The surface this binder covers is mostly helical, with aromatic side chains and small residues bordered by charged groups and a short loop. It belongs to an archaeal HTH cro/C1-type domain-containing protein.

Target sequence: MSASNSEDATTLIRRSLERELGLLEMKKRLTQEQIKEFERQYGMDSTEFIKRFEAGKLGDSQDCFEWWGLLRGLGAIEKEIKKARAVLFS

Starting binder: SELEEILEEKLEEMREIEEEYLEKMKELDSSDDKYELFFEFIQEVLEIKRELQEELSEPAEGSPEAEEEAKKKRKPFMRIIRELLIRAYRQVEQ

This is the structural model for those sequences.
Amino acid sequence: MSASNSEDATTLIRRSLERELGLLEMKKRLTQEQIKEFERQYGMDSTEFIKRFEAGKLGDSQDCFEWWGLLRGLGAIEKEIKKARAVLFS
Amino acid sequence: SELEEILEEKLEEMREIEEEYLEKMKELDSSDDKYELFFEFIQEVLEIKRELQEELSEPAEGSPEAEEEAKKKRKPFMRIIRELLIRAYRQVEQ
């Protein structure tokens, strides 16, 4: 085992964060694919959809509620990715 | 009425789930954990919404007036679900 405690700890922490970033990127990609399918199916971009849904201007189908949930979850994933990248690459 | 009783029962279930969500959310420090709790909460609410639609599958299929009346009774419930989900998202945003 290496005698360099500081380098070993820094390397371990960096690898762990890189792994978590990779998982977040995968979650983002899957979420985006599901969102694109809704956009294609309903012919509406998500920016317009969010405004209409939150204003109560859309129907009450299960799809509308699922679509909204994916969009808000995507925002949270993107915030976490930004935080992880800031730590890794600052 | 029977419809109103079903709606009130589902609203109570959603309030109970929301109370648990808010308590768990207060205990979380990690944004990733909050995100997962938020998605789990959404899925629970959507399952209750799905169950409601199944209980309201009416034998009165063939009457446009009965369909319109049922739709009118569901509107306040759907508004409550939407507002509940928006509130839940605000907890993740913090």

All structures here are predicted, and every verdict on binding is computed from their interfaces rather than measured. The binder's second and third helices lie across target Phe65 and Trp68. Each round makes substitutions in the parent sequence, the best binder so far.

Does changing Phe38 to Ile, Arg82 to Glu and Glu93 to Leu sacrifice binding strength?

Prediction: Yes, a great deal, and no reliable pose emerges. In the parent, Phe38 packs against target Trp68 and Arg72, Arg82 forms a salt bridge with target Asp60, and Glu93 has no steady partner. Glutamate at 82 could repel Asp60, although the substitutions cannot be judged separately.

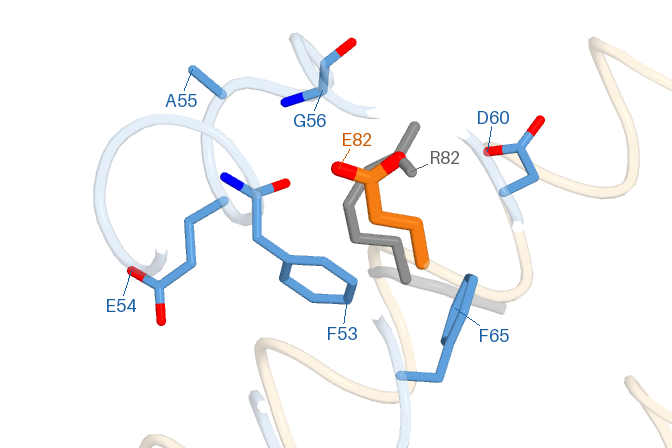
Arg82 to Glu, overlaid on the parent's pose near target Phe53 and Asp60, with the old side chain gray, the new one orange and target residues blue. The close-ups each come from a single predicted structure, whose polar contacts are dashed; only those that persist from model to model count as bonds in the text.

Do Tyr35 to Phe and Leu85 to Ile give better affinity than the parent sequence has?

Prediction: No, far poorer affinity, with the binder's placement uncertain. In the parent, Tyr35 touches target Ala76, and Leu85 rests on target Phe65 and Trp68. Isoleucine branches nearer the backbone and may fit those rings poorly, but the lost tyrosine hydroxyl could also matter.

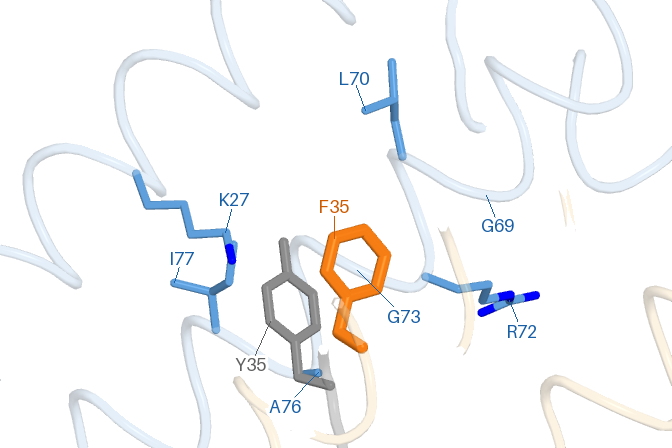
Tyr35 to Phe, with target Gly73, Ala76 and Ile77.

Were the binder to carry Ser30 to Asp, how would it fare?

Prediction: Likely better than the parent. This loop position, previously without a steady contact, gains a backbone hydrogen bond to target Lys83, while binder Asp33 approaches the like-charged target Glu80. A backbone bond does not require aspartate, so the benefit may be indirect. Asp30 is carried forward.

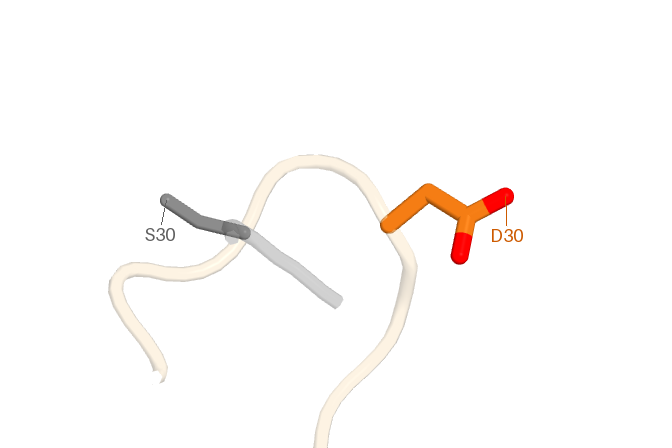
Ser30 to Asp, with the old binder overlaid on the new pose and no target residue near enough to draw.

Is binding increased, decreased or unchanged by Tyr89 to Phe?

Prediction: Decreased. Both rings pack against target Trp68 and Arg72, and binder Glu36 even gains a salt bridge to target Lys27. The hydroxyl may suit the polar surroundings of Arg72, but the contacts do not explain the loss.

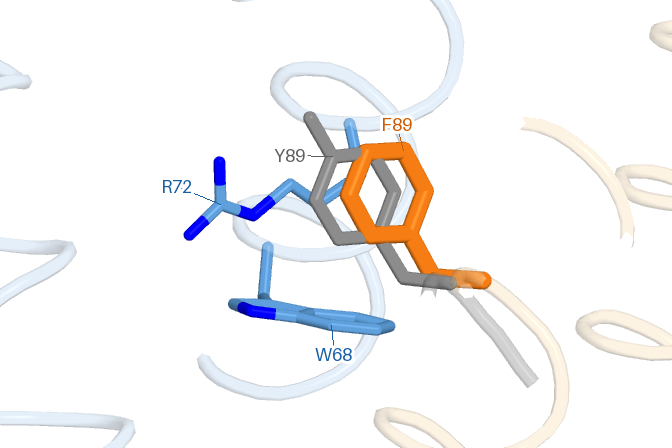
Tyr89 to Phe, with target Trp68 and Arg72.

Do Lys49 to Leu, Ile80 to Glu and Tyr89 to Gln cost binding strength?

Prediction: Yes, strength is lost. Leucine still touches target Phe65 but cannot make lysine's hydrogen bonds to target Gln62 and the Asp60 backbone. Gln89 keeps target Trp68 and loses Arg72. Either loss could be responsible, whereas binder position 80 has no steady contact before or after.

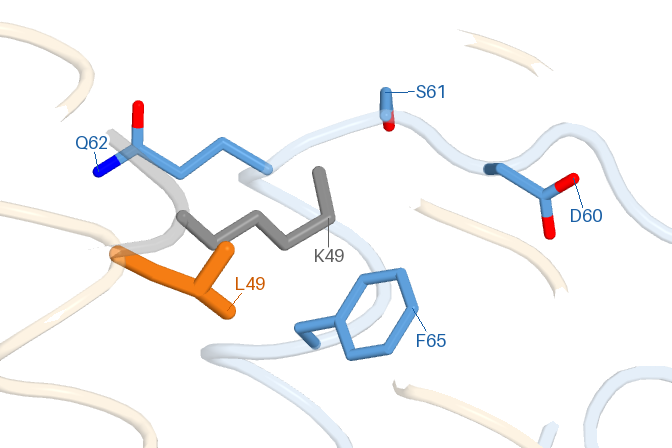
Lys49 to Leu, with target Asp60, Gln62 and Phe65.

Do Glu19 to Ala, Tyr35 to Val and Lys75 to Arg improve on the parent's affinity?

Prediction: Yes, better affinity. Tyr35 spans target Leu24, Ala76, Ile77 and Glu80, while valine keeps just Ala76 and Ile77. Binder Phe38 now reaches target Gly73, and Glu36 pairs with target Lys27. A smaller side chain may let the helix settle closer, though Ala19 and Arg75, which make no steady contact, could also contribute. All three join the parent sequence.

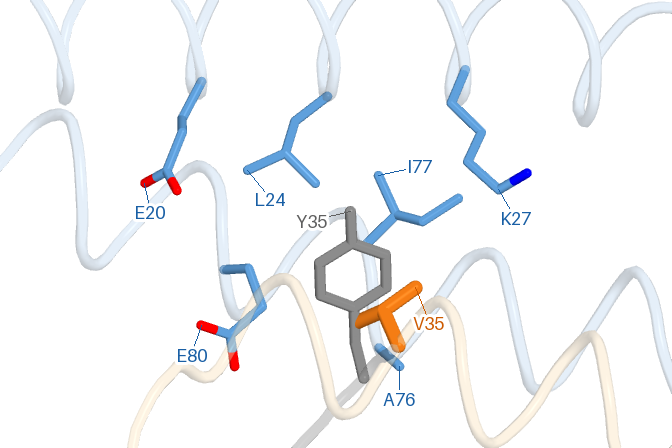
Tyr35 to Val, with target Leu24, Ala76, Ile77 and Glu80.

How would a binder with Glu36 to Met and Ile86 to Val compare with the parent?

Prediction: Likely worse. Uncharged methionine gives up the salt bridge to target Lys27, and the shorter valine keeps target Trp68 but loses Glu54. Either could weaken the interface.

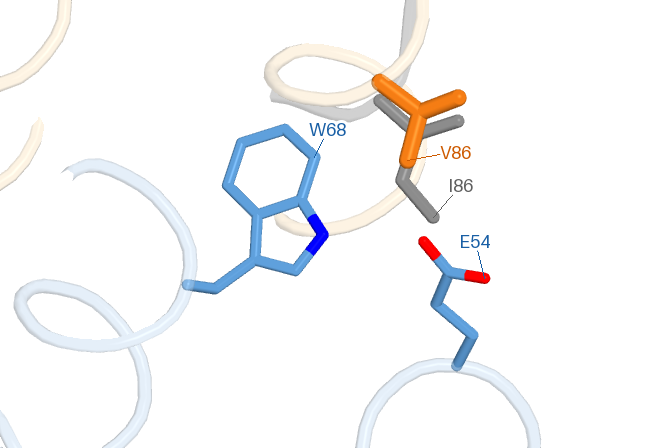
Ile86 to Val, with target Glu54 and Trp68.

Does Arg82 to Lys raise binding, lower it or leave it unchanged?

Prediction: Binding is lowered. Arginine bridges to target Asp60, hydrogen-bonds to the Phe53 backbone and packs against Phe53 and Gly56. Lysine only packs, against target Phe53 and Phe65. Positive charge alone seems insufficient, probably because arginine's longer reach and broad guanidinium group let it serve both polar partners.

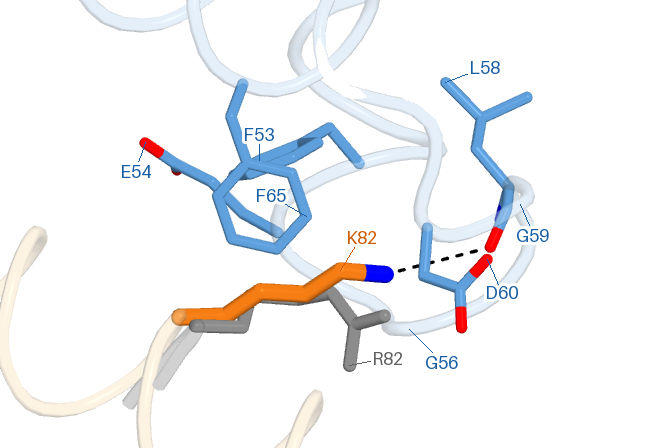
Arg82 to Lys, with target Phe53, Gly56, Asp60 and Phe65.

Does Ile86 to Val on its own sacrifice binding strength?

Prediction: Yes, strength falls. Valine touches target Glu54 and Trp68 as isoleucine does, but nearby binder Arg82 loses its bond to the target Phe53 backbone. Isoleucine's extra carbon may help seat the third helix. This substitution could therefore account for the earlier decline alongside Met36.

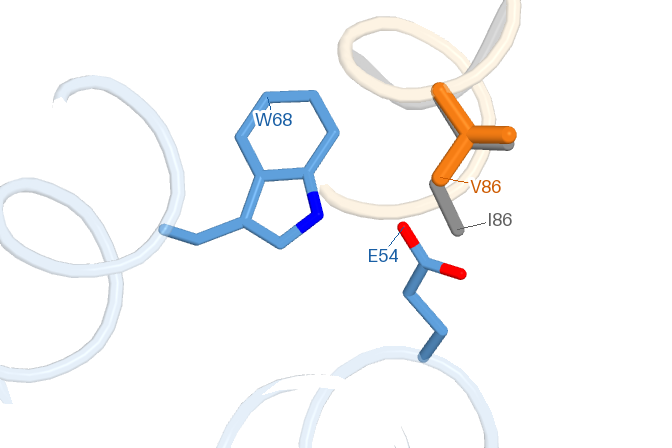
Ile86 to Val, with target Glu54 and Trp68.

Do Lys49 to Gln, Arg79 to Lys and Tyr89 to Phe give better affinity than the parent has?

Prediction: No, much poorer affinity. Gln49 packs against target Gln62 and Phe65 but lacks lysine's hydrogen bonds, and binder Phe38 leaves target Arg72 and Gly73. Binder position 79 still has no steady partner. Phe89 keeps its packing but is already unfavorable alone, so position 49 cannot take all the blame.

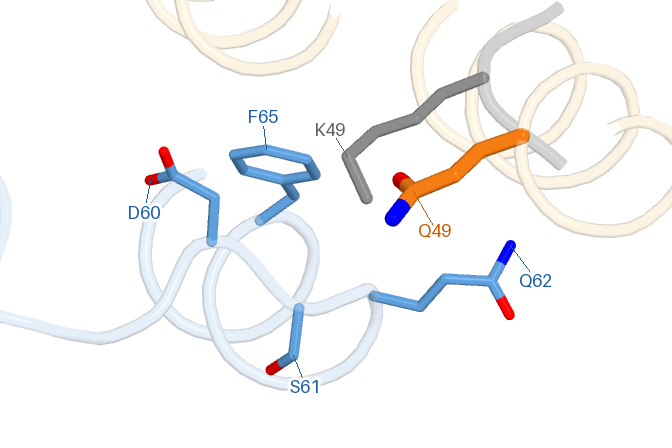
Lys49 to Gln, with target Asp60, Gln62 and Phe65.

Were the binder to carry Leu46 to Ala and Arg82 to Ser, how would it fare?

Prediction: Likely far worse, with no dependable bound arrangement. Leu46 normally covers target Phe65 and Glu66, and Arg82 reaches target Phe53 and Asp60. Such short replacements probably strip support from both helices at once.

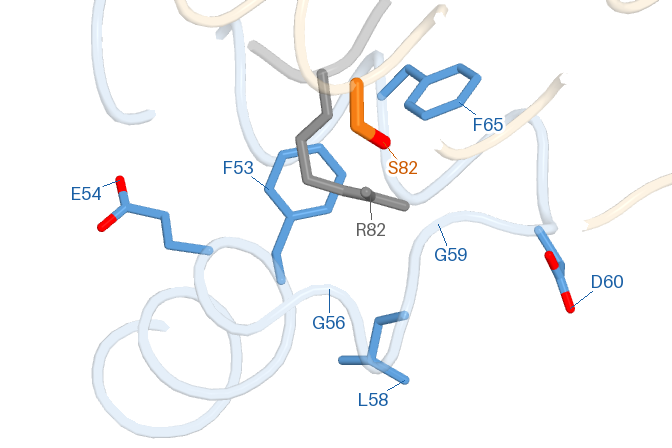
Arg82 to Ser, with target Phe53, Gly56 and Asp60.

Is binding increased, decreased or unchanged by Leu46 to Asn?

Prediction: Decreased. The backbone hydrogen bond to target Gln62 survives, but packing against target Phe65 and Glu66 disappears. New contacts from binder Arg50 and Gln53 do not compensate. A polar amide is presumably a poor cover for the phenylalanine ring.

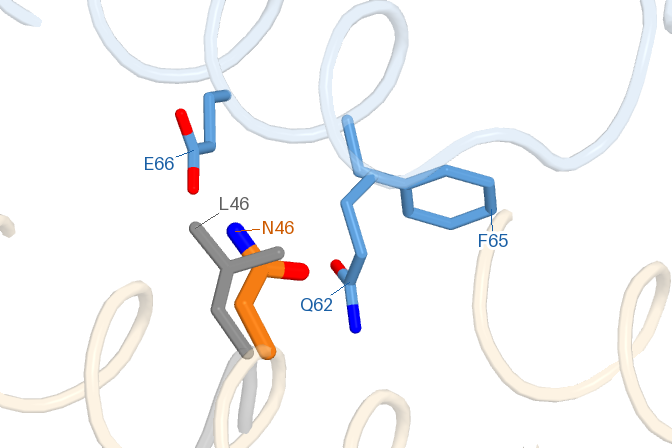
Leu46 to Asn, with target Gln62, Phe65 and Glu66.

Do Ser31 to Thr, Arg82 to Val and Glu93 to Leu weaken binding?

Prediction: Yes, greatly. Thr31 gains a hydrogen bond to target Glu80, and Leu93 trades a backbone bond to target Lys79 for packing on Ala76. Val82 touches target Phe53 and Glu54 but makes neither of arginine's polar links. Given the lysine result, position 82 is a likely contributor.

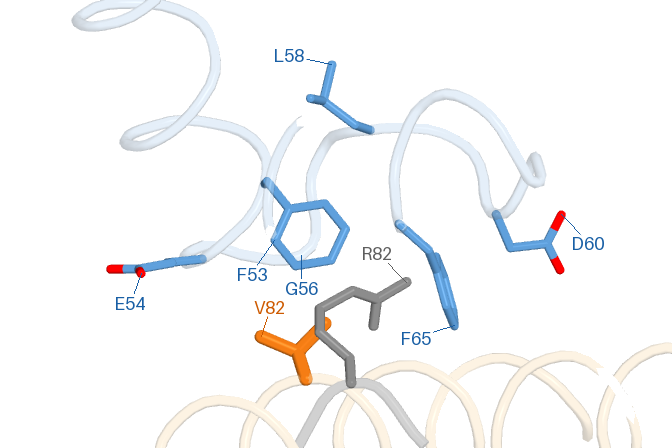
Arg82 to Val, with target Phe53, Glu54 and Asp60.

Do Val35 to Phe and Tyr89 to Phe give the binder better affinity?

Prediction: No, far poorer affinity. Phe35 keeps target Ala76 but shifts from Ile77 to Gly73, while binder Phe38 loses target Gly73 and Arg72. The added ring may crowd its neighbor. Phe89 packs as tyrosine does but probably brings its own penalty.

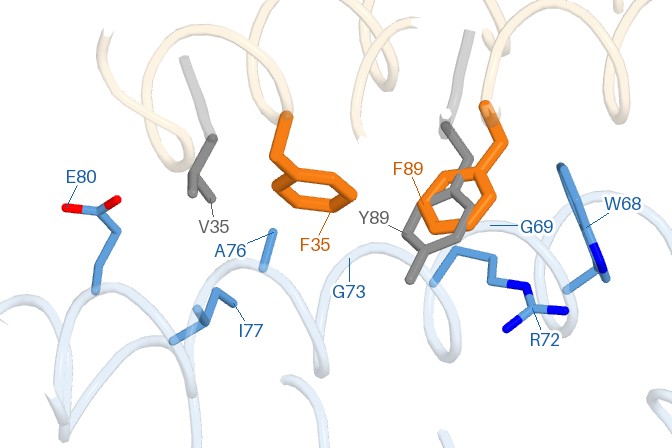
Val35 to Phe and Tyr89 to Phe, with target Trp68, Arg72, Gly73 and Ala76.

How would the binder fare with Ile42 to Leu, Arg82 to Tyr and Ile86 to Tyr?

Prediction: Likely much worse, and the complex cannot be modelled with confidence. The parent's Ile42 only grazes target Trp68 and Gly69. Tyrosine at 82 cannot form the salt bridge to target Asp60, and another at 86 may be too bulky beside target Glu54 and Trp68.

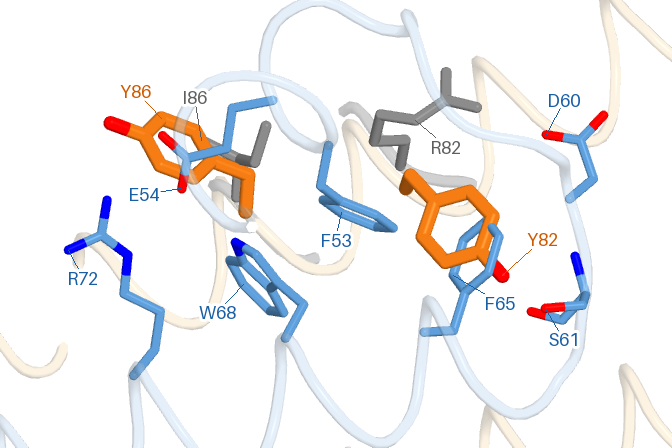
Arg82 to Tyr and Ile86 to Tyr, overlaid on the parent's pose near target Phe53, Glu54, Asp60 and Trp68.

Do Phe39 to His, Leu85 to Ser and Tyr89 to Glu increase binding, decrease it or leave it unchanged?

Prediction: Binding decreases sharply, leaving no trustworthy pose. In the parent, Phe39 meets target Lys27, Gly73 and Ile77, while Leu85 and Tyr89 both lie against target Trp68. Each replacement is more polar, so together they plausibly dismantle the hydrophobic packing.

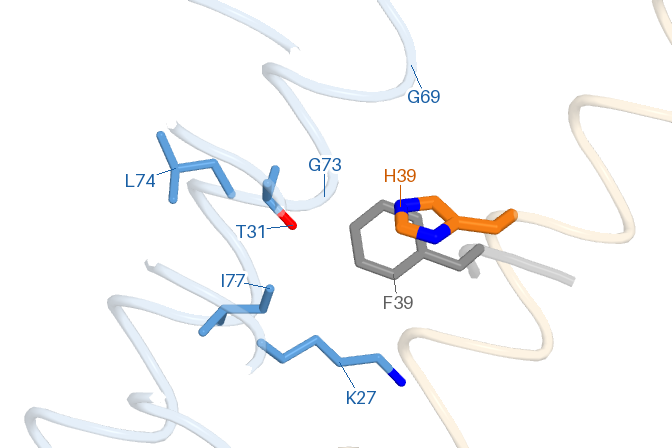
Phe39 to His, with target Lys27, Gly73 and Ile77.

Do Phe39 to Met and Glu93 to Tyr sacrifice binding strength?

Prediction: No, strength improves. Flexible, nonpolar methionine loses target Lys27 but keeps Gly73 and Ile77. Tyr93 retains the backbone bond to target Lys79, packs against Ala76, Lys79 and Glu80, and hydrogen-bonds to Glu80. That broader coverage is an appealing explanation, though neither substitution is tested alone. Both are carried forward.

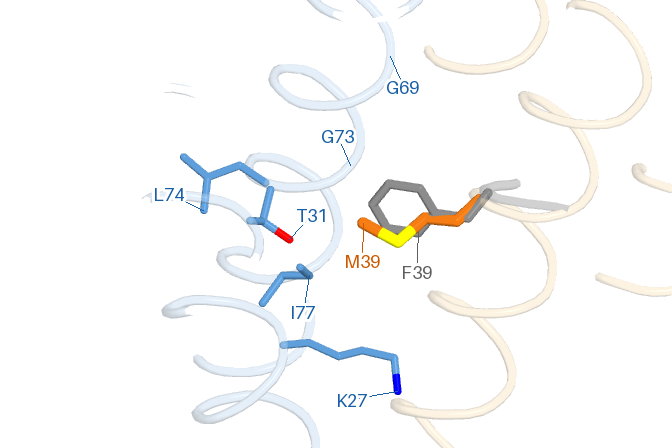
Phe39 to Met, with target Lys27, Gly73 and Ile77.

Do Lys49 to Ala, Arg82 to Gln and Gln94 to Met give better affinity than the parent sequence has?

Prediction: No, much poorer affinity. Ala49 and Gln82 still touch target Phe65 and Phe53 respectively, but both lose their polar links, including those to target Asp60. Met94 gains a backbone bond to target Lys79, evidently too little to offset the rest.

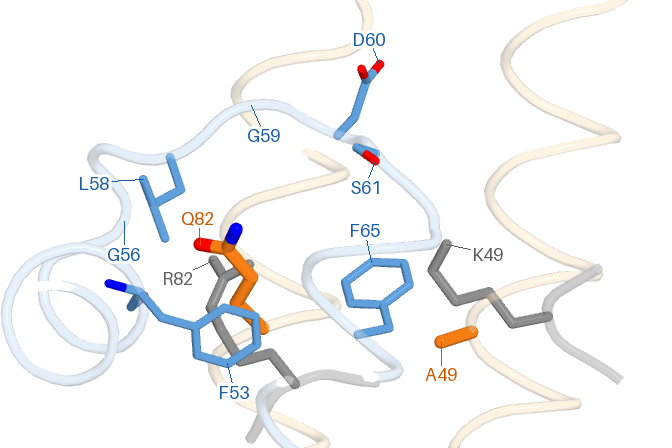
Arg82 to Gln and Lys49 to Ala, with target Phe53, Asp60 and Phe65.

The best design overall combines Glu19 to Ala, Ser30 to Asp, Tyr35 to Val, Phe39 to Met, Lys75 to Arg and Glu93 to Tyr. Its modelled interface is confident, and it is predicted to bind far better than the starting binder.

Final binder: SELEEILEEKLEEMREIEAEYLEKMKELDDSDDKVELFMEFIQEVLEIKRELQEELSEPAEGSPEAEEEAKKKRRPFMRIIRELLIRAYRQVYQ

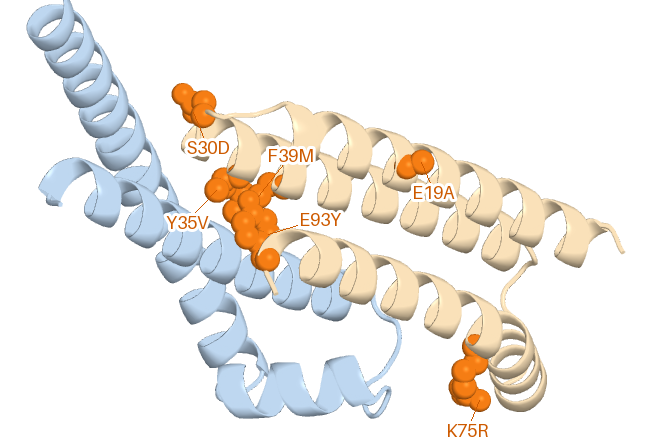
The final complex, with the target pale blue, the binder pale orange and side chains that differ from the start as orange spheres.

The predictions favor a nonpolar center, with binder Leu46, Leu85, Ile86 and Tyr89 covering target Phe65 and Trp68, and Phe38 against target Arg72 and Gly73. At the target's Asp60 loop, they favor long, positive hydrogen-bond donors: lysine at binder position 49 and specifically arginine at 82.

Toward the other end, they favor Asp30 in the binder's loop and, with less certainty about individual credit, compact Val35 and flexible Met39 on target Ile77, Glu36 opposite target Lys27, and Tyr93 reaching target Glu80. They argue against making the center more polar, giving up the bonds to Asp60, or assuming that close relatives such as Lys82, Val86 and Phe89 will serve equally well.